# Fitting a helical minibinder to a response regulator

A protein surface that mixes hydrocarbon side chains with charges poses a double problem: a binder has to cover the nonpolar groups without stranding the polar ones away from water or a partner. The site considered here, on a response regulator transcription factor from a Phycisphaerales bacterium, is of this kind, with isoleucine, valine and alanine lying beside glutamate, lysine and exposed loop backbone.

Target sequence: MSITHSQRGDSQKMGDQVPSSRIRVVLIDDHQIVSEALGAVLDSTGDIEVVARVSHPDNIVSEIVEHEPDVAICDMEMPGGDPLDRISEALPQSPNTRVIVLTAFPTDMHITRSVQIGLNGFLTKNEPIEAVVDGIRAVHAGHVIYSDEVRERMAPDNHGATHSELKVLTLTPRELSVVRLVALGMTTTQIAESIHRSPKTIDNQISSALTKTRSSNRVELSRWAIREGLVRP

Starting minibinder, 84 residues: SDFDEEAFMELLYKAMDRLEGVSPDRFRDDEDLQDFLRDQVEDLIEEDDDGRFDAFDFDDDNNEYLTLFLQVLMWLFRYFIRRR

Co-folded model of the target and the binder:
């Protein structure tokens, strides 16, 4: 459900009567099949125009700065670099650009970083594509949009908050190292020996990671690590 | 395991052509639709025996290429066919 249905409902067509210019969108995804399909849908709307397609993180800054789009749609699964780093670099140079993350595999880390950067939407590719279309319109109108799946991963006090900062669910570098080793099947004693710490320290790191990832036990923590890309299956 | 984007785009257009007469109302939910689309894609690939689609593994529920392809196909089917 999109909240954009009324964005035109309380405003009148003023005496200018010229239809508004189309919403200018940049698509950032390294999969041609996604860019072509989403582009075809967006072009069919009549009010949205795709002005560039970006397939590599190295080109994100230059294309956003060159085109100054109203909205950028950015996937998270791109080889060759972290797209959010590039987006963070581009936004000061195109301050009117709004950004929606659109990904097939949302992770807690991606959601946390998107909120920290102050992005305007986070949707999953599991949503009907109408949600993406409506999301573009809503974000262009100044709203912040999260799919239901993404909202379920967020802290409760962030529902519906515009530019609200989420409580960051981050593991420290030490916690990440320990979680990786847990997911590889190492016991607390083995981890302690491997990184030259006491078993008590490792237990504390595991306990902290369980809390931060909302995992109930080591098995769930391992599954979380695999889902987040910290280890290969 | 190699991803051939041009071949996958060709397959996407073939799938949309095959689905043109299919009513979206016949499906009770997204799982029902996805199962149907998966079968259609498998049939199309079986008709093409030159190995271009070996990256698709229909026995692996976590196959990244097939999952992405079916998601895009569901988008296009629901958007362009259901809205008619």
């Amino acid at each position: 459900m999109s909240i954009t249905h009324s964005q035109r409902g309380d405003s009148q067509k003023m005496g200018d009567q010229v239809p508004s210019s189309r919403i200018r969108v940049v698509l950032i995804d390294d999969h041609q099949i996604v860019s072509e399909a989403l582009g075809a849908v967006l072009d069919s709307t009549g009010d949205i125009e795709v002005v560039a397609r970006v397939s590599h993180p190295d080109n994100i800054v230059s294309e956003i700065v060159e085109h100054e789009p109203d909205v950028a749609i950015c996937d998270m699964e791109m080889p060759g670099g972290d797209p959010l780093d590039r987006i963070s670099e581009a936004l000061p140079q195109s301050p009117n650009t709004r950004v929606i993350v659109l990904t097939a595999f949302p992770t807690d880390m991606h959601i946390t970083r998107s909120v920290q950067i102050g992005l305007n939407g986070f949707l999953t590719k599991n949503e009907p594509i109408e949600a993406v279309v409506d999301g573009i319109r809503a974000v262009h109108a100044g709203h912040v949009i999260y799919s239901d799946e993404v909202r379920e991963r967020m802290a409760p006090d962030n529902h519906g908050a515009t530019h609200s900062e989420l409580k960051v669910l981050t593991l420290t570098p030490r916690e990440l190292s320990v979680v990786r080793l847990v997911a590889l099947g190492m016991t607390t004693t083995q981890i302690a020996e491997s990184i030259h710490r006491s078993p008590k320290t490792i237990d504390n790191q595991i306990s902290s990671a369980l809390t931060k990832t909302r995992s109930s036990n080591r098995v769930e923590l391992s599954r979380w690590a695999i889902r987040e890309g910290l280890v290969r299956p | 395991s190699d991803f051939d984007e041009e071949a996958f785009m060709e397959l996407l257009y073939k799938a949309m052509d095959r689905l043109e007469g299919v009513s979206p109302d016949r499906f009770r939910d997204d799982e029902d639709l996805q199962d149907f689309l998966r079968d259609q894609v498998e049939d199309l690939i079986e008709e093409d025996d030159d190995g271009r689609f070996d990256a698709f593994d229909f026995d692996d529920d976590n196959n990244e290429y097939l999952t992405l392809f079916l998601q895009v196909l569901m988008w296009l089917f629901r958007y362009f066919i259901r809205r008619r």

The binder's first helix meets target Q32, I33 and E36. Its third helix runs along the target from H31 to V41 and also reaches the stretch from K125 to E130. Each variant carries swaps in the binder and is compared with the current lead, initially the starting design. All structures and binding effects are computed, not measured, and may be mistaken.

## Y79L

Binder Y79, in the third helix, rests against target V41, I129 and E130. With leucine in its place, the variant is predicted to bind more weakly. No reliable bound arrangement emerges, but leucine may be too short to span these residues as the ring does.

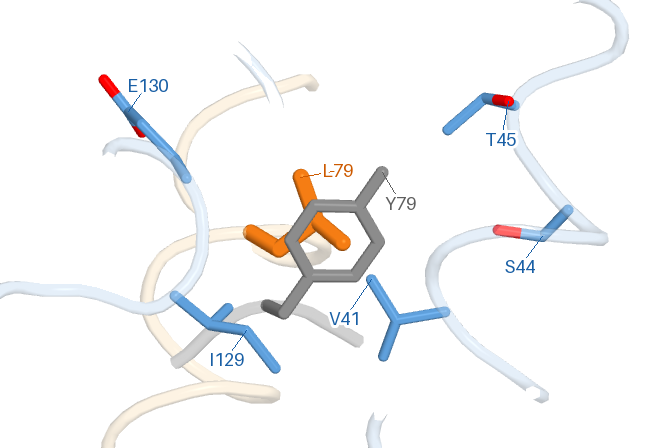
Y79L near target V41, I129 and E130, with the old side chain in gray, the new one in orange and target residues in blue. The close-ups each come from a single predicted structure, whose polar contacts are dashed; the description keeps to bonds found in a majority of the models.

## W75I

Binder W75, a turn earlier, touches target K125 and I129 and hydrogen-bonds to the backbone of K125 and E127. The swap to isoleucine is computed to be unfavorable. Its contacts are uncertain, though losing both the broad indole surface and its NH donor is a likely cause.

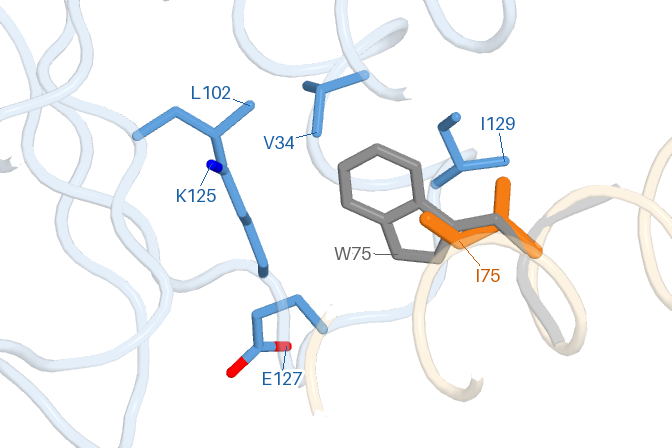
W75I beside target V34, L102, K125, E127 and I129.

## F8L, M9A, L12Q and L68F

These swaps surround target I33, which binder F8 grazes and M9, L12 and L68 contact. M9 also meets target E36, and L68 meets H31 and V34. The variant is predicted to bind more weakly and has no dependable pose. Thinner nonpolar cover over I33 may contribute, but no single swap can be blamed.

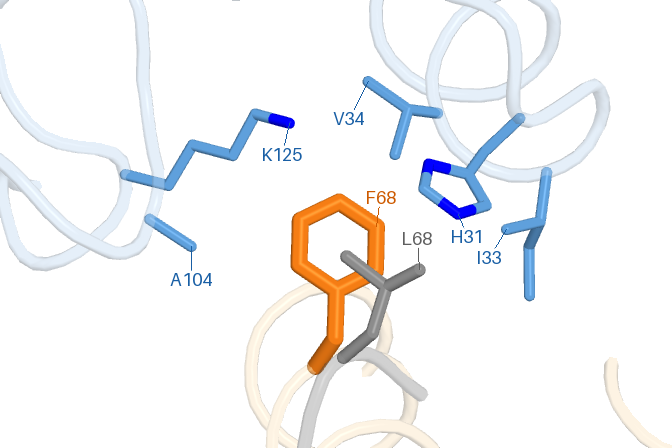
L68F with target H31, I33 and V34.

## E5F, M9L, L12I and Y79F

Binder E5 hydrogen-bonds to the backbone of target Q32, M9 and L12 lie on I33, and Y79 spans V41, I129 and E130. Replacing all four is computed to be unfavorable. The new geometry is unresolved; the cost could come from lost polar groups at positions 5 and 79 or from altered shapes at 9 and 12.

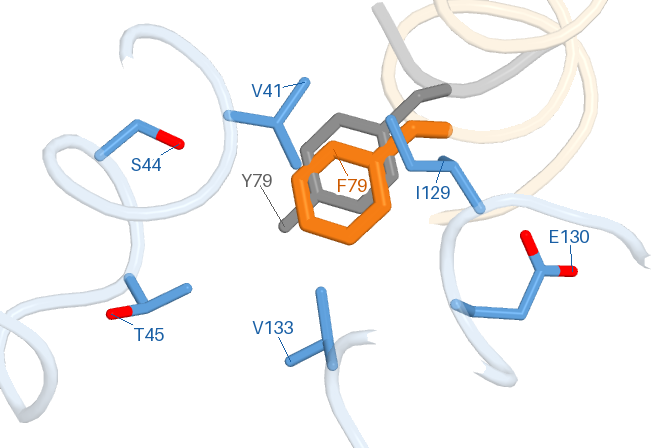
Y79F among target V41, S44, T45, I129 and E130.

## V72F

Binder V72, in the third helix, sits against target I33 and V34. A phenylalanine here is predicted to weaken binding. The complex cannot be modelled with confidence, and a plausible reading is that the ring needs more room than the facing helices leave.

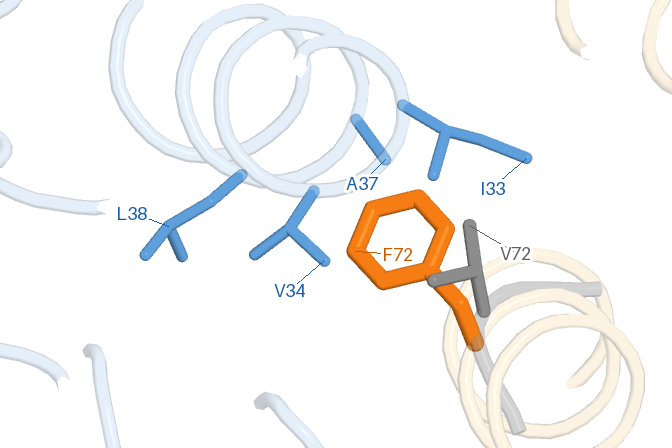
V72F facing target I33, V34, A37 and L38.

## Q71N

Binder Q71 reaches a target loop, hydrogen-bonding to N126 and the backbone of K125. Shortening it to asparagine is computed to be unfavorable. No trustworthy pose shows why, although an amide held one methylene closer to the helix may fall short of the loop.

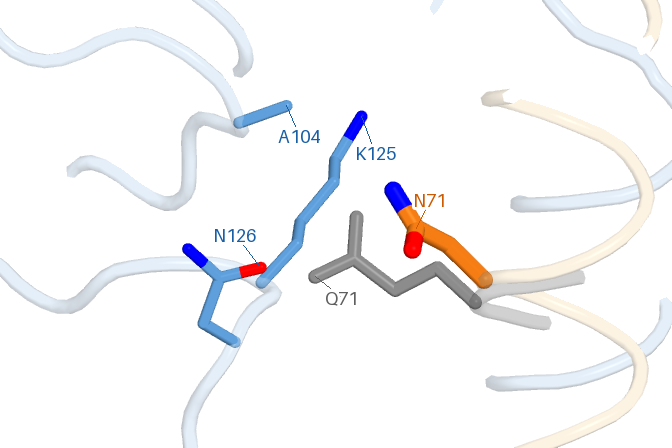
Q71N next to target A104, K125 and N126.

## E5Q

Binder E5, early in the first helix, lies against target Q32 and bonds to its backbone. Glutamine leaves predicted binding about the same, and the swap is not kept. Q5 bonds to the backbone of target D30 and Q32 and touches H31 and Q32, while binder L12 loses contact with I33. These changes may offset each other, and the negative charge appears dispensable.

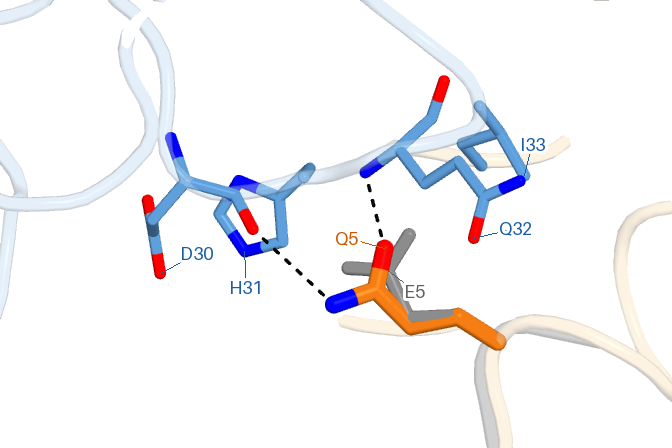
E5Q alongside target D30, H31, Q32 and I33.

## F3Q, E5Y, F69I and R83H

Binder F3, in a loop, has no lasting target contact, whereas E5 meets target Q32, F69 covers I33 and R83 forms a salt bridge with E130. Together the swaps are predicted to weaken binding. The binder's placement is uncertain. Histidine, shorter and mostly neutral, would be a poor substitute in the salt bridge, but its effect is not isolated.

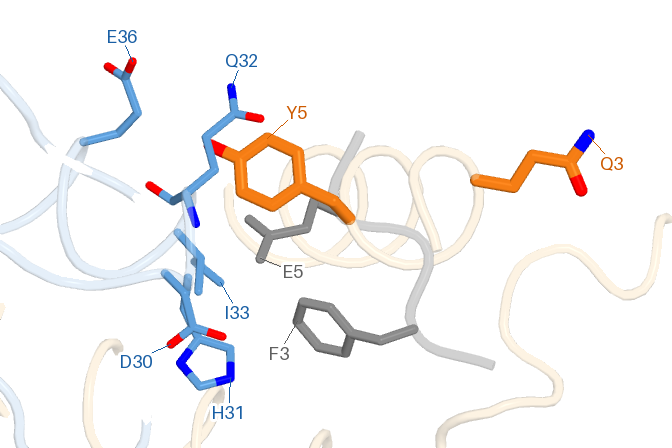
E5Y and F3Q with target D30, H31, Q32, I33 and E36.

## Y79Q

Glutamine replaces the binder tyrosine that lies across target V41, I129 and E130. This variant is predicted to bind more weakly, with no well-defined pose. Since neither leucine nor glutamine substitutes for it, the size and flat face of the ring probably matter.

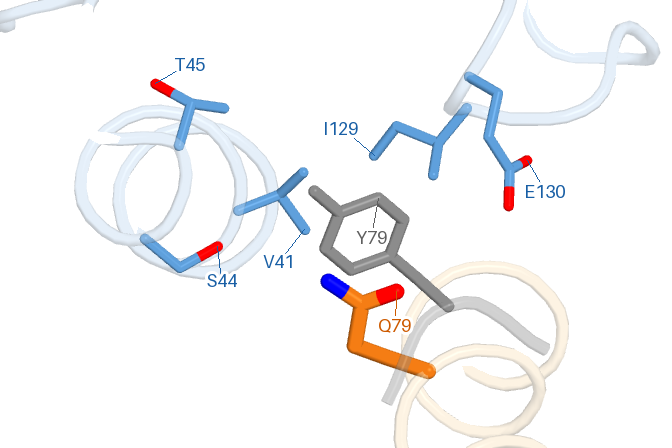
Y79Q near target V41, I129 and E130.

## M9I

Binder M9, in the first helix, contacts target I33 and E36. The isoleucine variant is predicted to bind more tightly and becomes the current lead. I9 keeps both contacts and adds target Q32, while binder Y13 gains a hydrogen bond to target E36. The branched, less flexible side chain may seat this helix better.

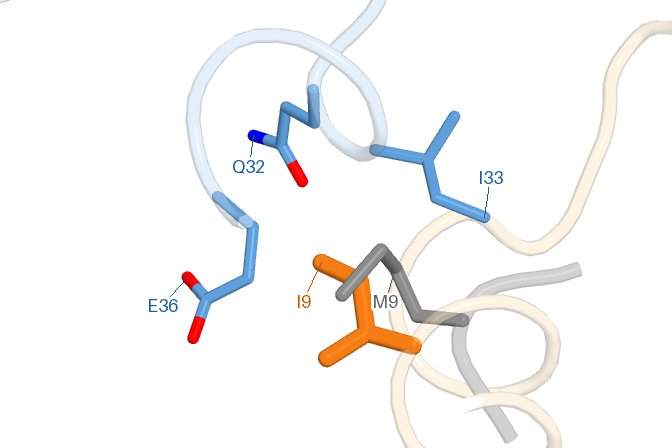
M9I against target Q32, I33 and E36.

## L11E, Q71L, W75I and I81R

In the current lead, L11 and I81 make no persistent target contact, and Q71 only brushes target K125 and N126. Binder W75 touches target L38, K125 and I129 and bonds to the K125 backbone. The combination is computed to be strongly unfavorable and yields no reliable pose. W75I is a suspect, given its earlier result alone, though the other swaps may add to the cost.

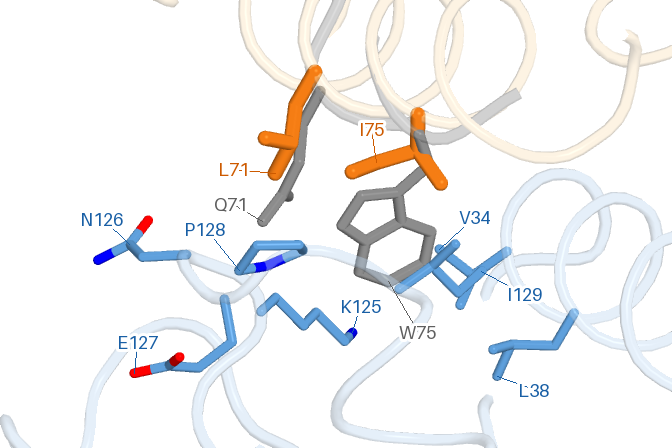
W75I and Q71L by target L38, K125, N126 and I129.

## L68A

Binder L68, in the third helix, now leans on target H31 and I33. Trimmed to alanine, the variant is predicted to bind far more weakly. Its contacts cannot be assigned, but this version of the binder may depend on leucine's bulk to support that end of the interface.

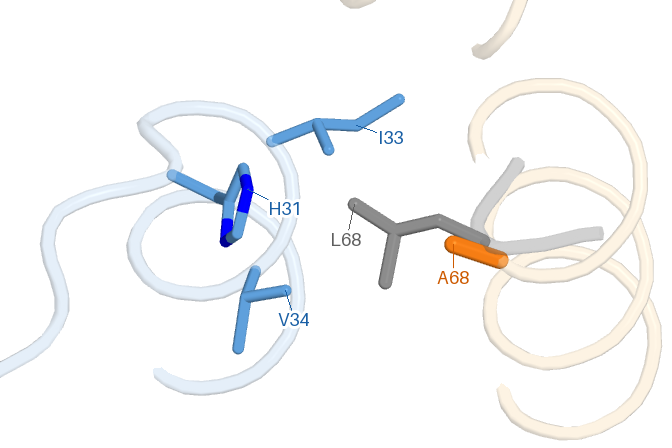
L68A opposite target H31, I33 and V34.

## Q71L

Leucine replaces binder Q71, which lightly touches target K125 and N126. The swap is computed to be strongly unfavorable, and no convincing complex results. Losing the amide beside a polar loop may matter with these neighbors in place, but such faint contacts do not explain the size of the effect.

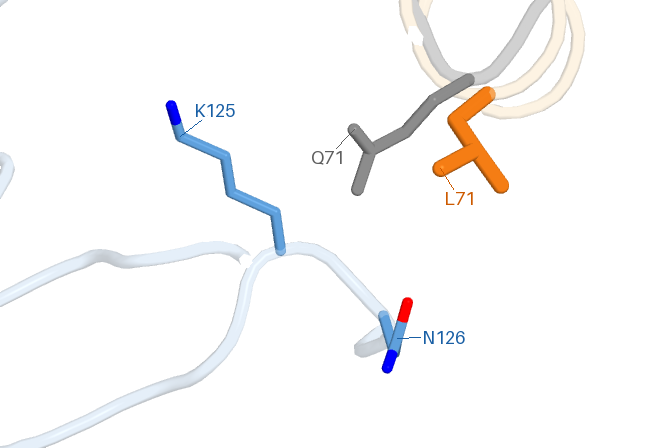
Q71L beside target K125 and N126.

## I9S, L68S, L76W and R83T

Binder I9 contacts target Q32, I33 and E36, L68 meets H31 and I33, and L76 covers A37; R83 has no stable partner in the current lead. The variant is predicted to bind far more weakly. With the pose unresolved, two serines near target I33 and a bulky tryptophan over A37 are both possible causes.

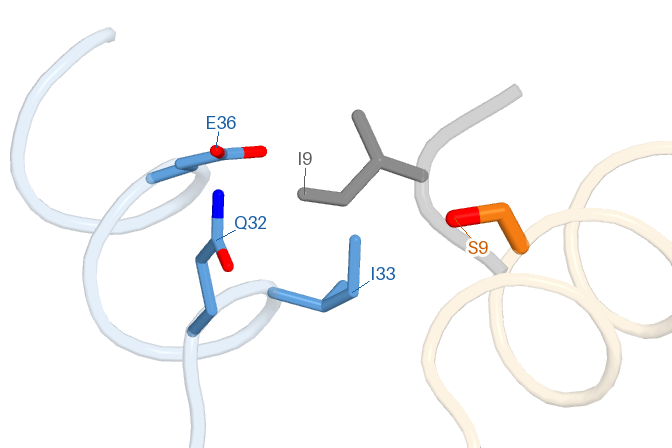
I9S with target Q32, I33 and E36.

## M74R

Binder M74 lies in the third helix and makes no sustained contact with the target. Arginine here is computed to be strongly unfavorable, leaving the binding geometry uncertain. The contacts offer no explanation, although a new charge might disturb the binder's own packing.

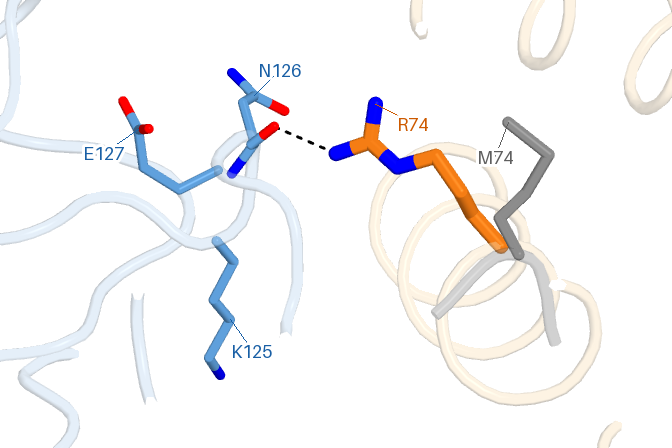
M74R and target K125, N126 and E127.

## F8A

Binder F8, in the first helix, only skims target I33. With alanine there, the variant is predicted to bind far more tightly and becomes the current lead, retaining M9I. A8 also just skims I33, so direct contact does not account for the gain. Removing the ring may let the binder's helices settle differently against the target.

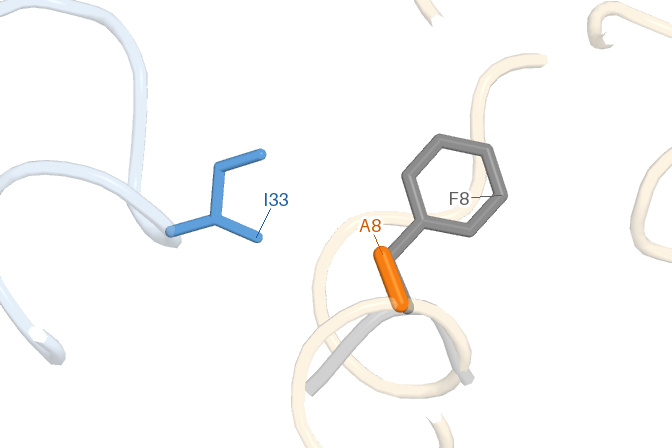
F8A near target I33.

## Y65E, L68A, Q71L and V72A

All four swaps fall in the third helix. In the current lead, Y65 has no regular target contact, L68 touches target H31, I33 and V34, Q71 bonds to the K125 backbone, and V72 meets I33 and V34. The set is computed to be favorable and is carried forward.

E65 still has no steady partner, A68 touches target H31, L71 lies against K125, and A72 meets I33. Binder L12 gains contact with target I33 and W75 with V34, while I9 loses Q32 and W75 loses its bond to the E127 backbone. L68A and Q71L are each strongly unfavorable in the earlier predictions, so context appears to matter. Smaller residues at both 68 and 72 may allow a closer fit, but Y65E or the inherited F8A could also be responsible.

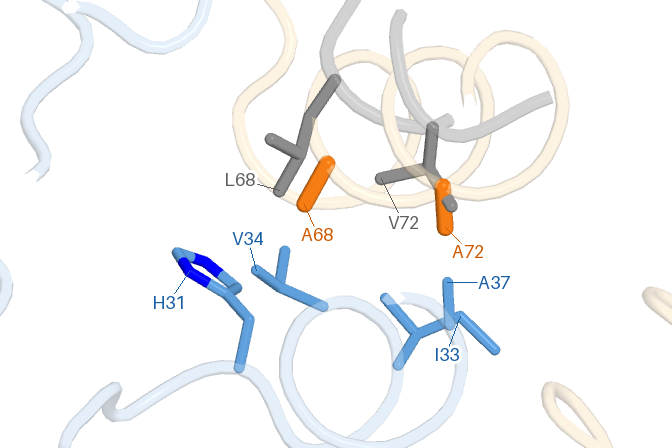
L68A and V72A facing target H31, I33, V34 and A37.

## E64R, A68R, L76M and F80S

Binder E64 grazes target H31, A68 rests on it, L76 covers A37, and F80 lies over A40, V41 and S44. Predicted binding is essentially unchanged by the swaps, so the current lead stands.

R64 forms a salt bridge with target E77 and touches F105. R68 hydrogen-bonds to target H31 and also contacts I33 and V34, and M76 keeps A37. S80 has no lasting contact and binder A72 loses I33, but binder I81 picks up target A40 and V41, and binder R78 reaches I129. The new interactions seem to balance those given up.

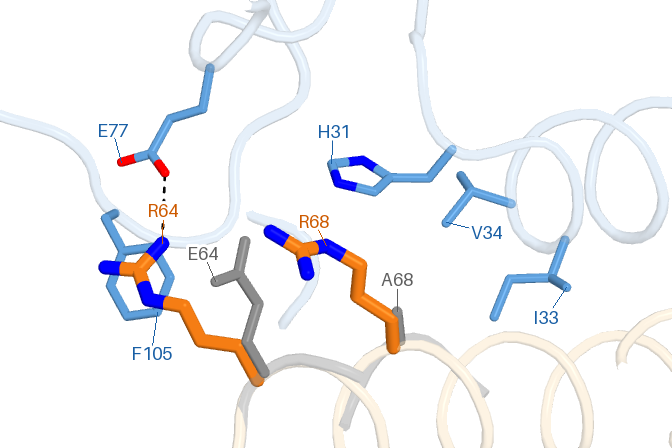
A68R and E64R with target H31, I33, V34, E77 and F105.

## The design with F8A, M9I, Y65E, L68A, Q71L and V72A

The best design overall carries these six swaps. It is predicted to bind far more tightly than the starting design, and its interface is modelled with confidence.

Final sequence: SDFDEEAAIELLYKAMDRLEGVSPDRFRDDEDLQDFLRDQVEDLIEEDDDGRFDAFDFDDDNNEELTAFLLALMWLFRYFIRRR

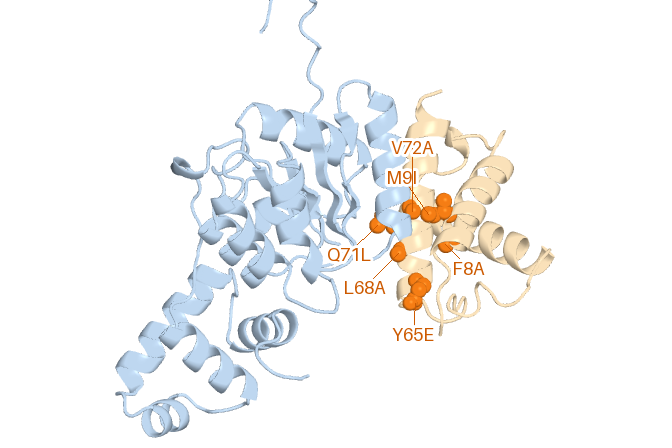
The whole final complex, with the target in pale blue, the binder in pale orange and side chains that differ from the start as orange spheres.

The predictions favor a binder that surrounds target I33 with nonpolar side chains, here I9, L12, F69 and A72, with a small residue at position 8. They also favor large aromatics further along the third helix: W75 against target V34, L38, L102, K125 and I129, and Y79 across V41, I129 and E130. Binder L76 and F80 extend the cover from target A37 to S44, though both can change when other swaps accompany them. Polar partners meet the target's glutamates, with binder Y13 bonding to E36 and R83 pairing with E130.

The same predictions argue against smaller, nonaromatic replacements for W75 or Y79, a bulky ring at 72, and arginine at 74. Alanine at 68 and leucine at 71 are favored only as part of a combination, so these positions are best chosen together with their neighbors.